User: How does this starting minibinder sit on its target, a sugar-binding protein from Pseudomonadota?

Target: MSAPTENCRHFTSYSGVKLPLKLVGELAAADMGNRNTYFRATYDNAGQLCCCEKIVYGETEFRHCYSYHPDGRLARAEIDDGSDEPQIIDYPA

Starting design: SERDLARHAAAIRIKWMATNFLRILGWHFGEALAEGLRSRSPMEIALTARRMFLGSPEALRDPDVRDALPQIEDALEALDQMQ

Here is the predicted structure of the unmutated complex.
Amino acid sequence: MSAPTENCRHFTSYSGVKLPLKLVGELAAADMGNRNTYFRATYDNAGQLCCCEKIVYGETEFRHCYSYHPDGRLARAEIDDGSDEPQIIDYPA
Amino acid sequence: SERDLARHAAAIRIKWMATNFLRILGWHFGEALAEGLRSRSPMEIALTARRMFLGSPEALRDPDVRDALPQIEDALEALDQMQ
């Protein structure tokens, strides 16, 4: 079974208050139609979470974008919640 | 510092978690309640959501409500640690 797009996975929820988001409750394609709210996660070729979108009634409610230092630690989180300016957190090497 | 970055990230996360709590509150208990809470602190929003959700068997049938309950606890715990 493949996701709707390559490197794309879907989840019901998240846990904790840290970044990157800890997504929980992975959804199979067959279960997607039963939910108005879910998370769509995109991973890079190294398997790192690079984009997470919360979908509410087919619309993106917010988007987090993540990038990483060469050693795999989080380097930057860009959080777009629909406000005028996305919030950006930079993590020193 | 690493601790300062973690607190900043948590604060951002909790703000949008509270937005989700307000959406669910509005859906189940009325938009007037949600609107009145929109300007309140994330702690006040989370406490209200917990109280209303746990007190409503009808709301607890909604998976969004059930998913929100542990998120409410995560938010409240983090807010308490930020004092």
């Amino acid at each position: 079974m493949s996701a709707p797009t390559e490197n794309c996975r879907h989840f019901t929820s998240y846990s904790g208050v840290k970044l990157p988001l800890k997504l929980v409750g992975e959804l199979a394609a067959a279960d997607m139609g039963n939910r108005n709210t879910y998370f769509r996660a995109t991973y890079d070729n190294a398997g790192q979470l690079c984009c997470c979108e919360k979908i509410v009634y087919g619309e993106t409610e917010f988007r987090h974008c993540y990038s990483y230092h060469p050693d795999g630690r989080l380097a930057r989180a860009e959080i777009d919640d629909g406000s005028d300016e996305p919030q950006i957190i930079d993590y020193p090497a | 510092s690493e601790r300062d970055l973690a607190r900043h990230a948590a604060a951002i996360r909790i703000k949008w978690m509270a937005t989700n709590f307000l959406r669910i509150l509005g859906w189940h208990f009325g938009e007037a309640l949600a609107e009145g809470l929109r300007s309140r602190s994330p702690m006040e929003i989370a406490l209200t959501a917990r109280r209303m959700f746990l007190g409503s068997p009808e709301a607890l049938r909604d998976p969004d409500v059930r998913d929100a309950l542990p998120q409410i606890e995560d938010a409240l715990e983090a807010l308490d640690q930020m004092q």

Expert: Binder helix 1 lies across the target's strands, including Phe62, His64 and Ile89, and its loop from Tyr14 to Leu21. Helix 5 meets that loop too, along with target Arg35 and Thr37. All structures and binding effects here are computed, not measured. Each mutant is built on the template, the best binder so far.

User: Does combining Ile12 to Thr, Arg13 to Trp and Met17 to Phe reduce affinity?

Expert: Yes, predicted affinity falls sharply. In the template, these helix 1 residues cover target Ile79, Ile89 and the Tyr14 loop. The mutant cannot be placed reliably, so its contacts offer no explanation.

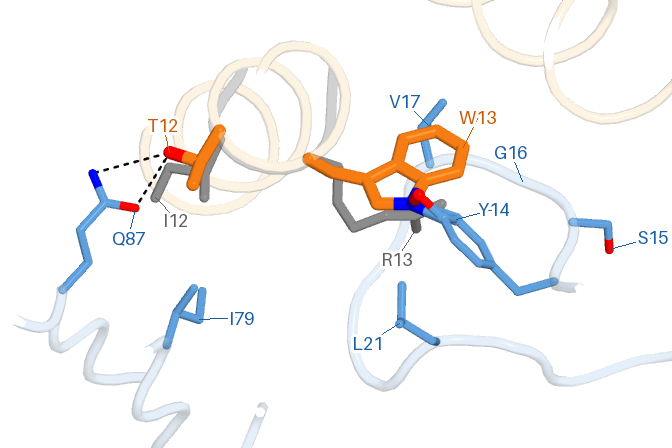
Arg13 to Trp and Ile12 to Thr near target Tyr14, Val17 and Ile79, with old side chains gray, new ones orange and target residues blue. These views use one predicted model apiece and draw its polar contacts as dashes; only those that persist from model to model count as bonds in the text.

User: Which direction does binding move with Trp16 to His?

Expert: Steeply upward in the prediction, and this becomes the template. On helix 1, tryptophan lies against target Tyr14, Leu21, Phe62 and His64. Histidine keeps Phe62 and hydrogen-bonds to target Asp81, suggesting that this partly polar site suits a smaller hydrogen-bonding group.

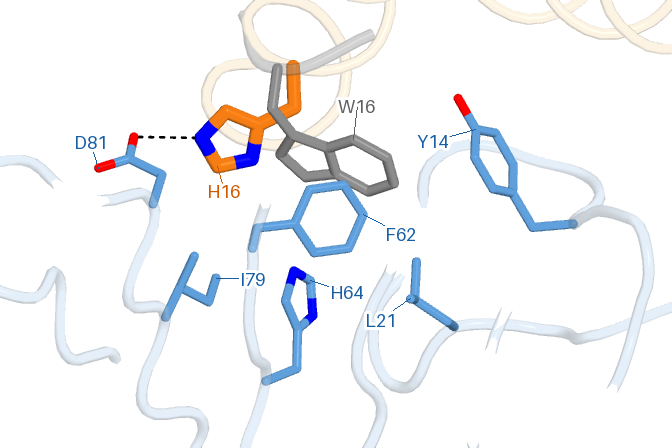
Trp16 to His beside target Phe62, His64 and Asp81.

User: How would you describe the impact of His16 to Gln, Asp67 to Pro and Gln71 to His?

Expert: Strongly negative, as modelled, with no dependable bound arrangement. The template's Asp67 pairs with target Arg35, and its Gln71 hydrogen-bonds to target Ser13 and Tyr14. Proline may distort helix 5, but no mutation is isolated.

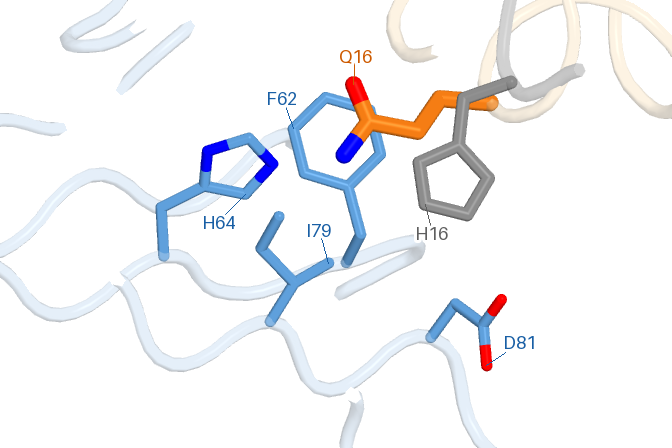
His16 to Gln, overlaid on the template's pose, near target Phe62, His64 and Asp81.

User: Classify His8 to Gln, His16 to Glu and Trp27 to Arg together as affinity-enhancing, affinity-reducing or neutral.

Expert: Affinity-enhancing, by prediction, and all three enter the template. Along helix 1, Gln8 settles onto target Ile89, Glu16 hydrogen-bonds to target His64 in place of Asp81, and position 27 still grazes target Tyr57. Binder Arg23 gains a salt bridge to target Glu61, while binder Arg13 loses its bonds to the target backbone. The credit cannot be divided.

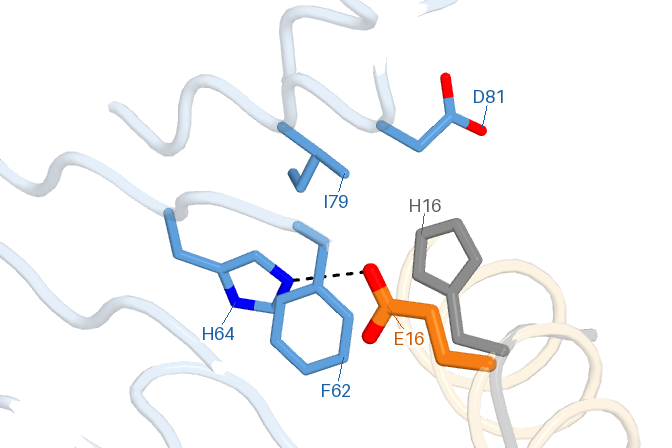
His16 to Glu beside target Phe62, His64 and Asp81.

User: What happens to binding if we go with Met17 to Phe?

Expert: Predicted binding gets much weaker. The ring keeps methionine's contacts with target Tyr14 and Val17 and adds Gly16, but binder Gln71 loses a hydrogen bond to Tyr14. A rigid ring on helix 1 may crowd this loop.

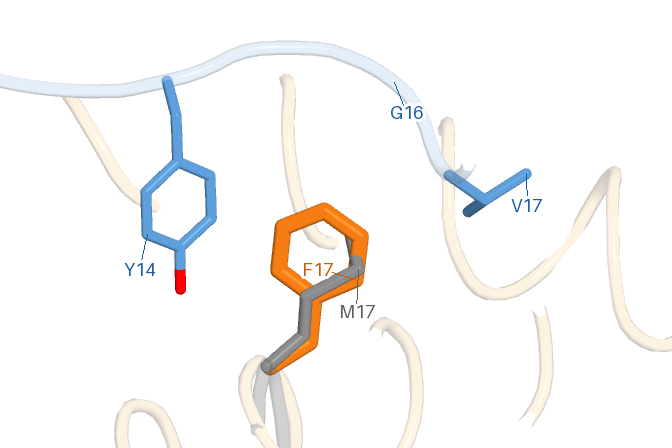
Met17 to Phe near target Tyr14, Gly16 and Val17.

User: What are Glu16 to Asp, Thr19 to Tyr and Asn20 to Val likely to do?

Expert: They are expected to diminish binding greatly. The shorter Asp16 loses target Phe62 and His64 and sits near the like charge of Asp81. Val20 cannot make asparagine's hydrogen bond to target Lys54, and position 19 stays peripheral. Either loss could matter.

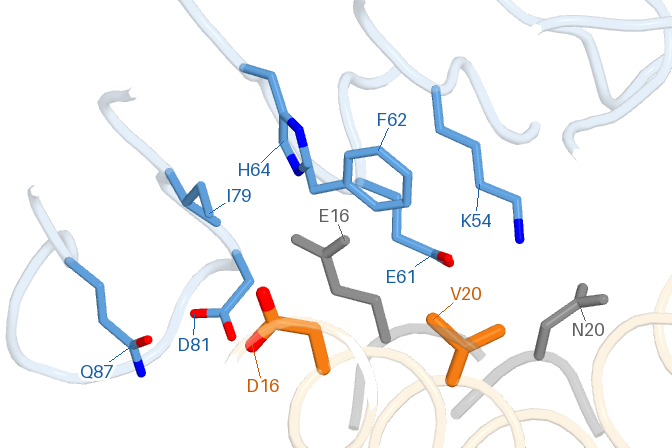
Glu16 to Asp and Asn20 to Val near target Lys54, His64 and Asp81.

User: Does combining Ala9 to Leu, Ile14 to Tyr and Met17 to Leu reduce affinity?

Expert: Yes, computed affinity drops a long way. Leu9 reaches target Val17 as well as Leu19, but positions 14 and 17 lose steady contact, and binder Ile12 leaves target Ile79 and Gln87. The added bulk may shift helix 1.

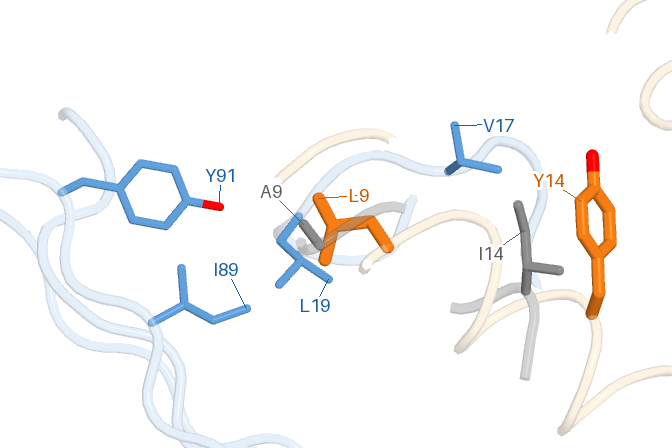
Ala9 to Leu and Ile14 to Tyr near target Val17 and Leu19.

User: Which way does binding move with Ala9 to Leu, Arg13 to Trp and Pro63 to Tyr?

Expert: Far downward, as predicted. The template's Ala9 and Arg13 both touch target Leu19, while its Pro63 on helix 5 skims target Arg35. Crowding around Leu19 is plausible, but the mutant's placement is too uncertain to tell.

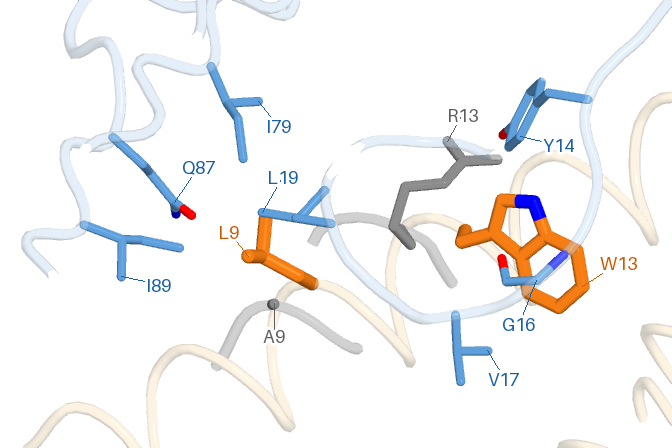
Arg13 to Trp and Ala9 to Leu near target Tyr14, Val17 and Leu19.

User: What is the impact of Met17 to Val, Asp64 to Tyr and Asp74 to Thr?

Expert: Very negative, the predictions suggest. Binder position 17 keeps target Tyr14 but loses target Val17. On helix 5, Tyr64 trades a salt bridge with target Arg35 for packing and backbone hydrogen bonds, and Thr74 loses the bond to target Gly16. The new contacts apparently fail to compensate.

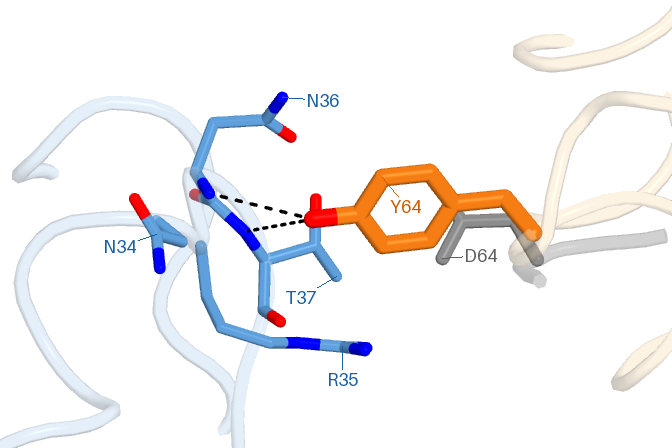
Asp64 to Tyr beside target Arg35, Asn36 and Thr37.

User: Classify Gln8 to Leu as enhancing, reducing or neutral.

Expert: Neutral for predicted affinity, so Gln8 stays. Both side chains rest on target Ile89, and extra hydrophobicity seems to add nothing.

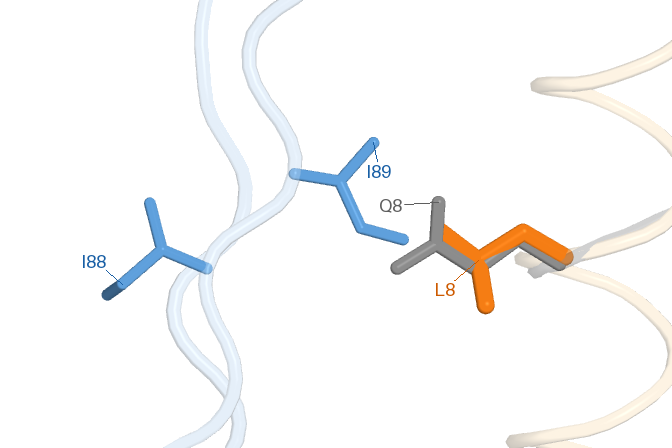
Gln8 to Leu beside target Ile88 and Ile89.

User: What happens if we go with Arg13 to Val?

Expert: Modelled binding improves, and Val13 joins the template. Valine touches the same target residues, Tyr14, Val17, Leu19 and Leu21. Binder Ala10 regains target Val17, though binder Gln71 loses a bond to Tyr14. A compact, uncharged side chain probably suits this hydrophobic patch better.

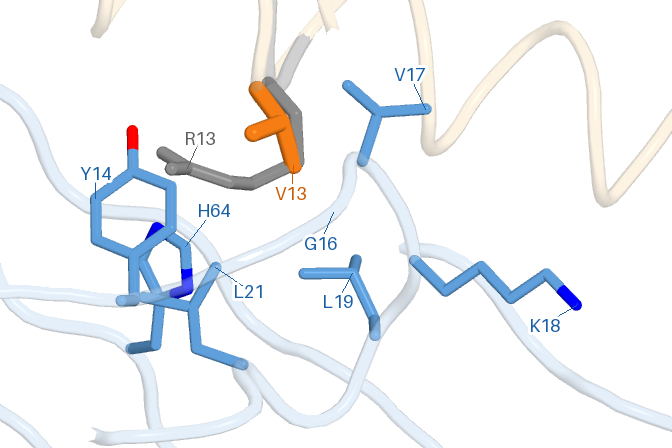
Arg13 to Val among target Tyr14, Val17, Leu19 and Leu21.

User: What are Ile12 to Met, Glu16 to Leu and Arg27 to Pro likely to do?

Expert: They are predicted to diminish binding severely. Met12 keeps isoleucine's partners, but Leu16 cannot hydrogen-bond to target His64, and binder Asp64 loses its salt bridge to target Arg35. Proline may also disturb helix 1, so the cause remains open.

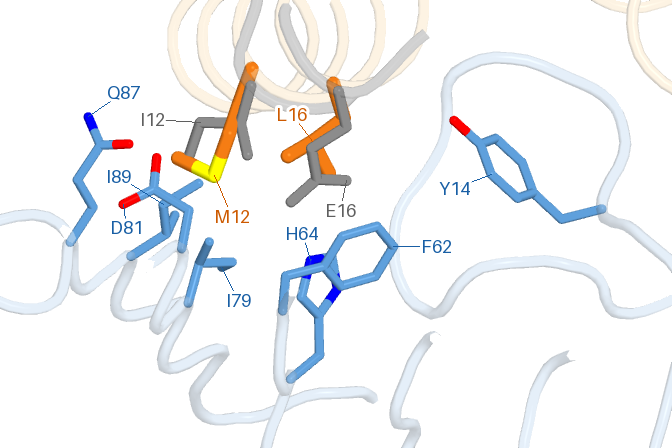
Glu16 to Leu and Ile12 to Met near target Phe62, His64 and Ile79.

User: Does combining Glu16 to His, Met17 to Gln and Glu44 to Thr reduce affinity?

Expert: No, predicted affinity seems steady, and the template stands. His16 preserves the bond to target His64, Gln17 only brushes the loop that methionine lies against, and position 44 on helix 3 makes no lasting contact.

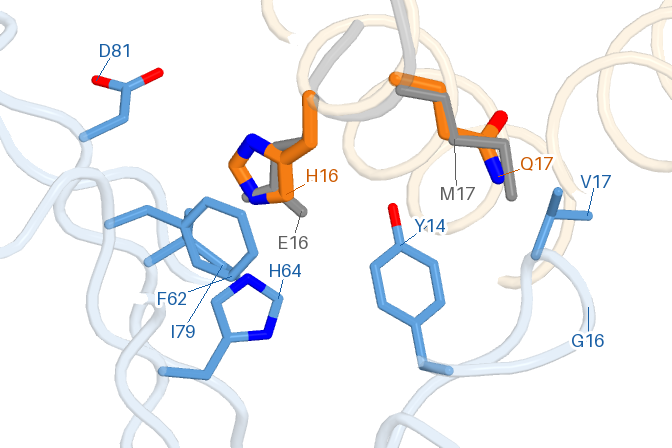
Glu16 to His and Met17 to Gln near target Tyr14, Phe62 and His64.

User: Which direction does binding move with Asp67 to Thr?

Expert: Nowhere; the prediction stays about flat. Binder positions 67 and 64 both lose their salt bridges to target Arg35, suggesting that these helix 5 pairings contribute little.

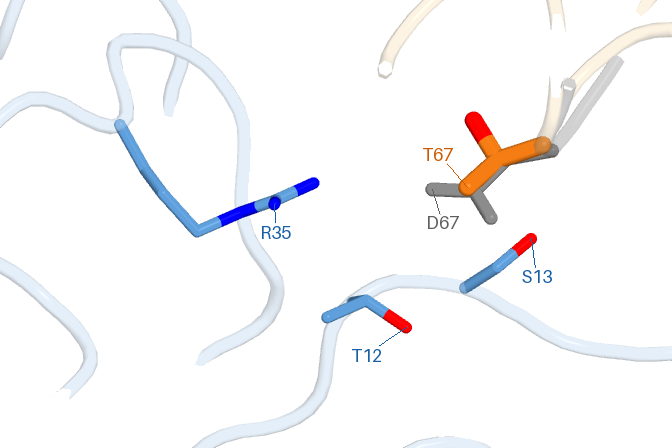
Asp67 to Thr near target Thr12, Ser13 and Arg35.

User: How would you describe the impact of Arg23 to Lys?

Expert: Negligible, as computed. Lysine keeps the salt bridge from helix 1 to target Glu61. It gives up packing on target Val56 but also avoids the like charge of Lys54.

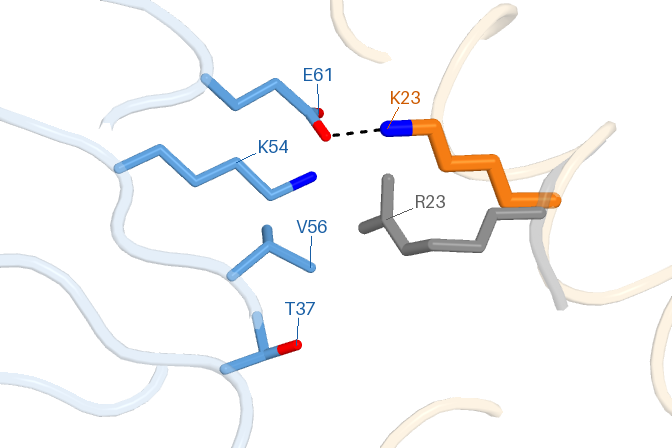
Arg23 to Lys near target Lys54, Val56 and Glu61.

User: Classify Ala10 to Met as enhancing, reducing or neutral.

Expert: Neutral, by prediction. Either residue touches target Val17, so there appears to be room here, although binder Glu16 packs less against target His64.

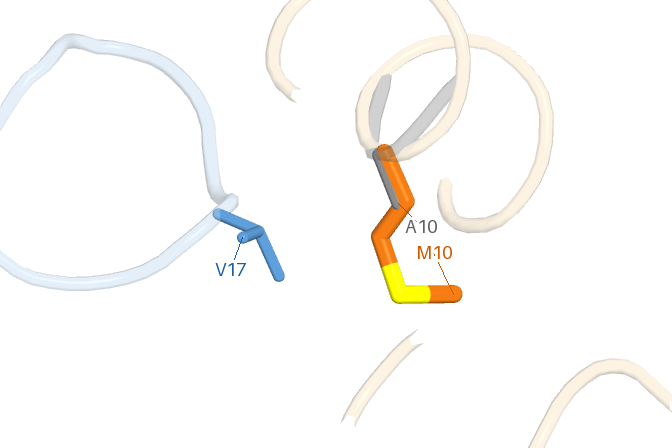
Ala10 to Met beside target Val17.

User: What happens if we go with Arg23 to Met?

Expert: Nothing really; modelled binding is roughly unchanged. Methionine keeps target Val56 while shedding both the attraction to Glu61 and the repulsion from Lys54, which may offset each other.

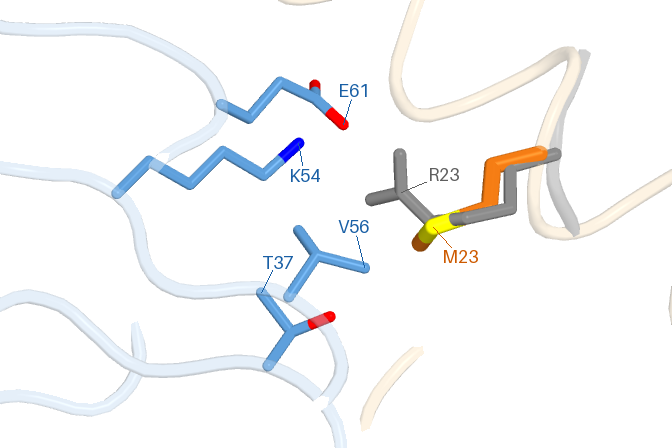
Arg23 to Met near target Lys54, Val56 and Glu61.

User: What are Gln8 to Arg, Glu16 to Gln and Arg40 to Lys likely to do?

Expert: Likely nothing to predicted binding. Arg8 stays on target Ile89 and adds a bond to the backbone of Ile88, while binder loop position 40 remains out of contact. Gln16 still bonds to target His64, suggesting that a negative charge is unnecessary.

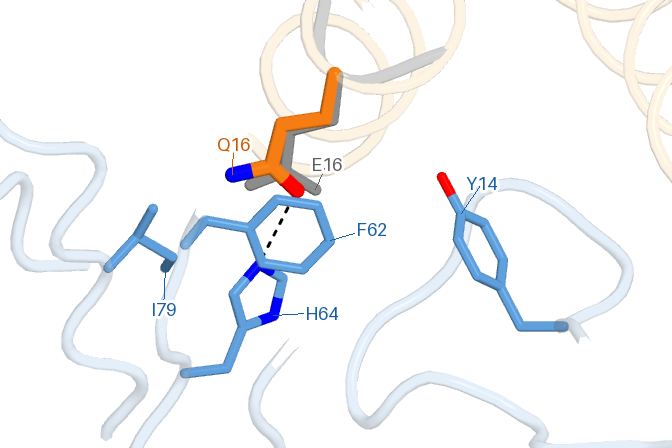
Glu16 to Gln beside target Phe62 and His64.

User: Does Gln8 to Asn reduce affinity?

Expert: No, computed affinity holds about steady. The shorter amide still reaches target Ile89, and the template is unchanged.

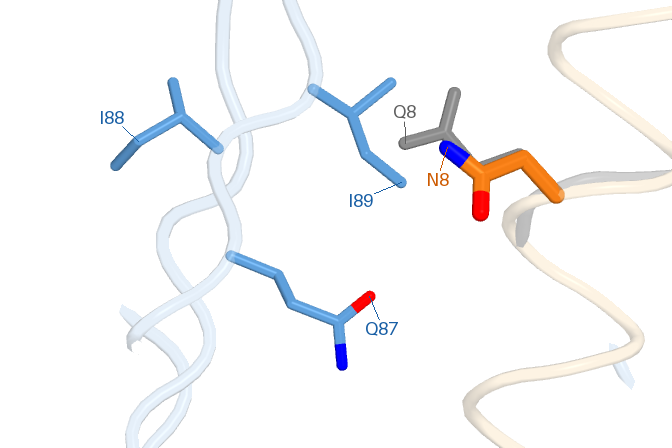
Gln8 to Asn near target Gln87, Ile88 and Ile89.

User: Which design comes out best overall?

Expert: The one carrying His8 to Gln, Arg13 to Val, Trp16 to Glu and Trp27 to Arg. It is predicted to bind far better than the start, with a confidently modelled interface.

Final design: SERDLARQAAAIVIKEMATNFLRILGRHFGEALAEGLRSRSPMEIALTARRMFLGSPEALRDPDVRDALPQIEDALEALDQMQ

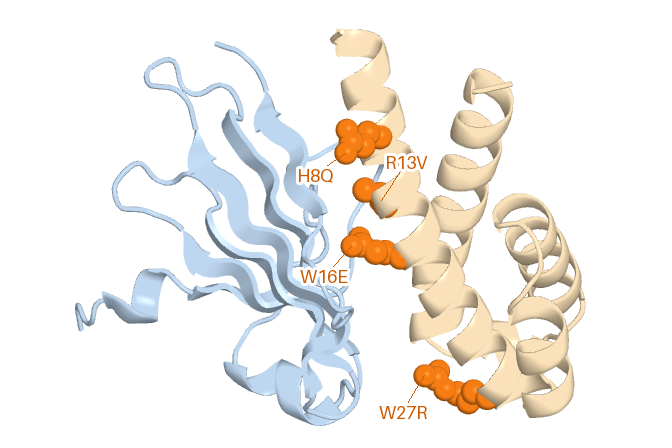
The final complex, with the target pale blue, the binder pale orange and side chains that differ from the start as orange spheres.

User: What does this target want from a binder?

Expert: The predictions favor an interface centered on helix 1, with the clearest evidence at binder positions 13 and 16. Position 13 does best with compact, hydrophobic valine against the target's Tyr14 loop. Position 16 favors a medium-sized polar residue that rests on target Phe62 and hydrogen-bonds to His64 or Asp81. Glutamate, histidine and glutamine all serve in suitable combinations.

Around these, the favored design keeps hydrophobic Ile12 on the target's strands, flexible Met17 on its loop, and hydrogen bonds from Asn20, Gln71 and Asp74, although of these only Met17 is mutated alone. Binder positions 8, 10, 23 and 67 tolerate the single mutations tried.

The predictions argue against tryptophan at 16 and phenylalanine at 17. Tryptophan at 13, leucine at 9, aspartate or leucine at 16 and new helical prolines also look risky, but appear only alongside other mutations. Matching size and polarity seems to matter more than adding contacts.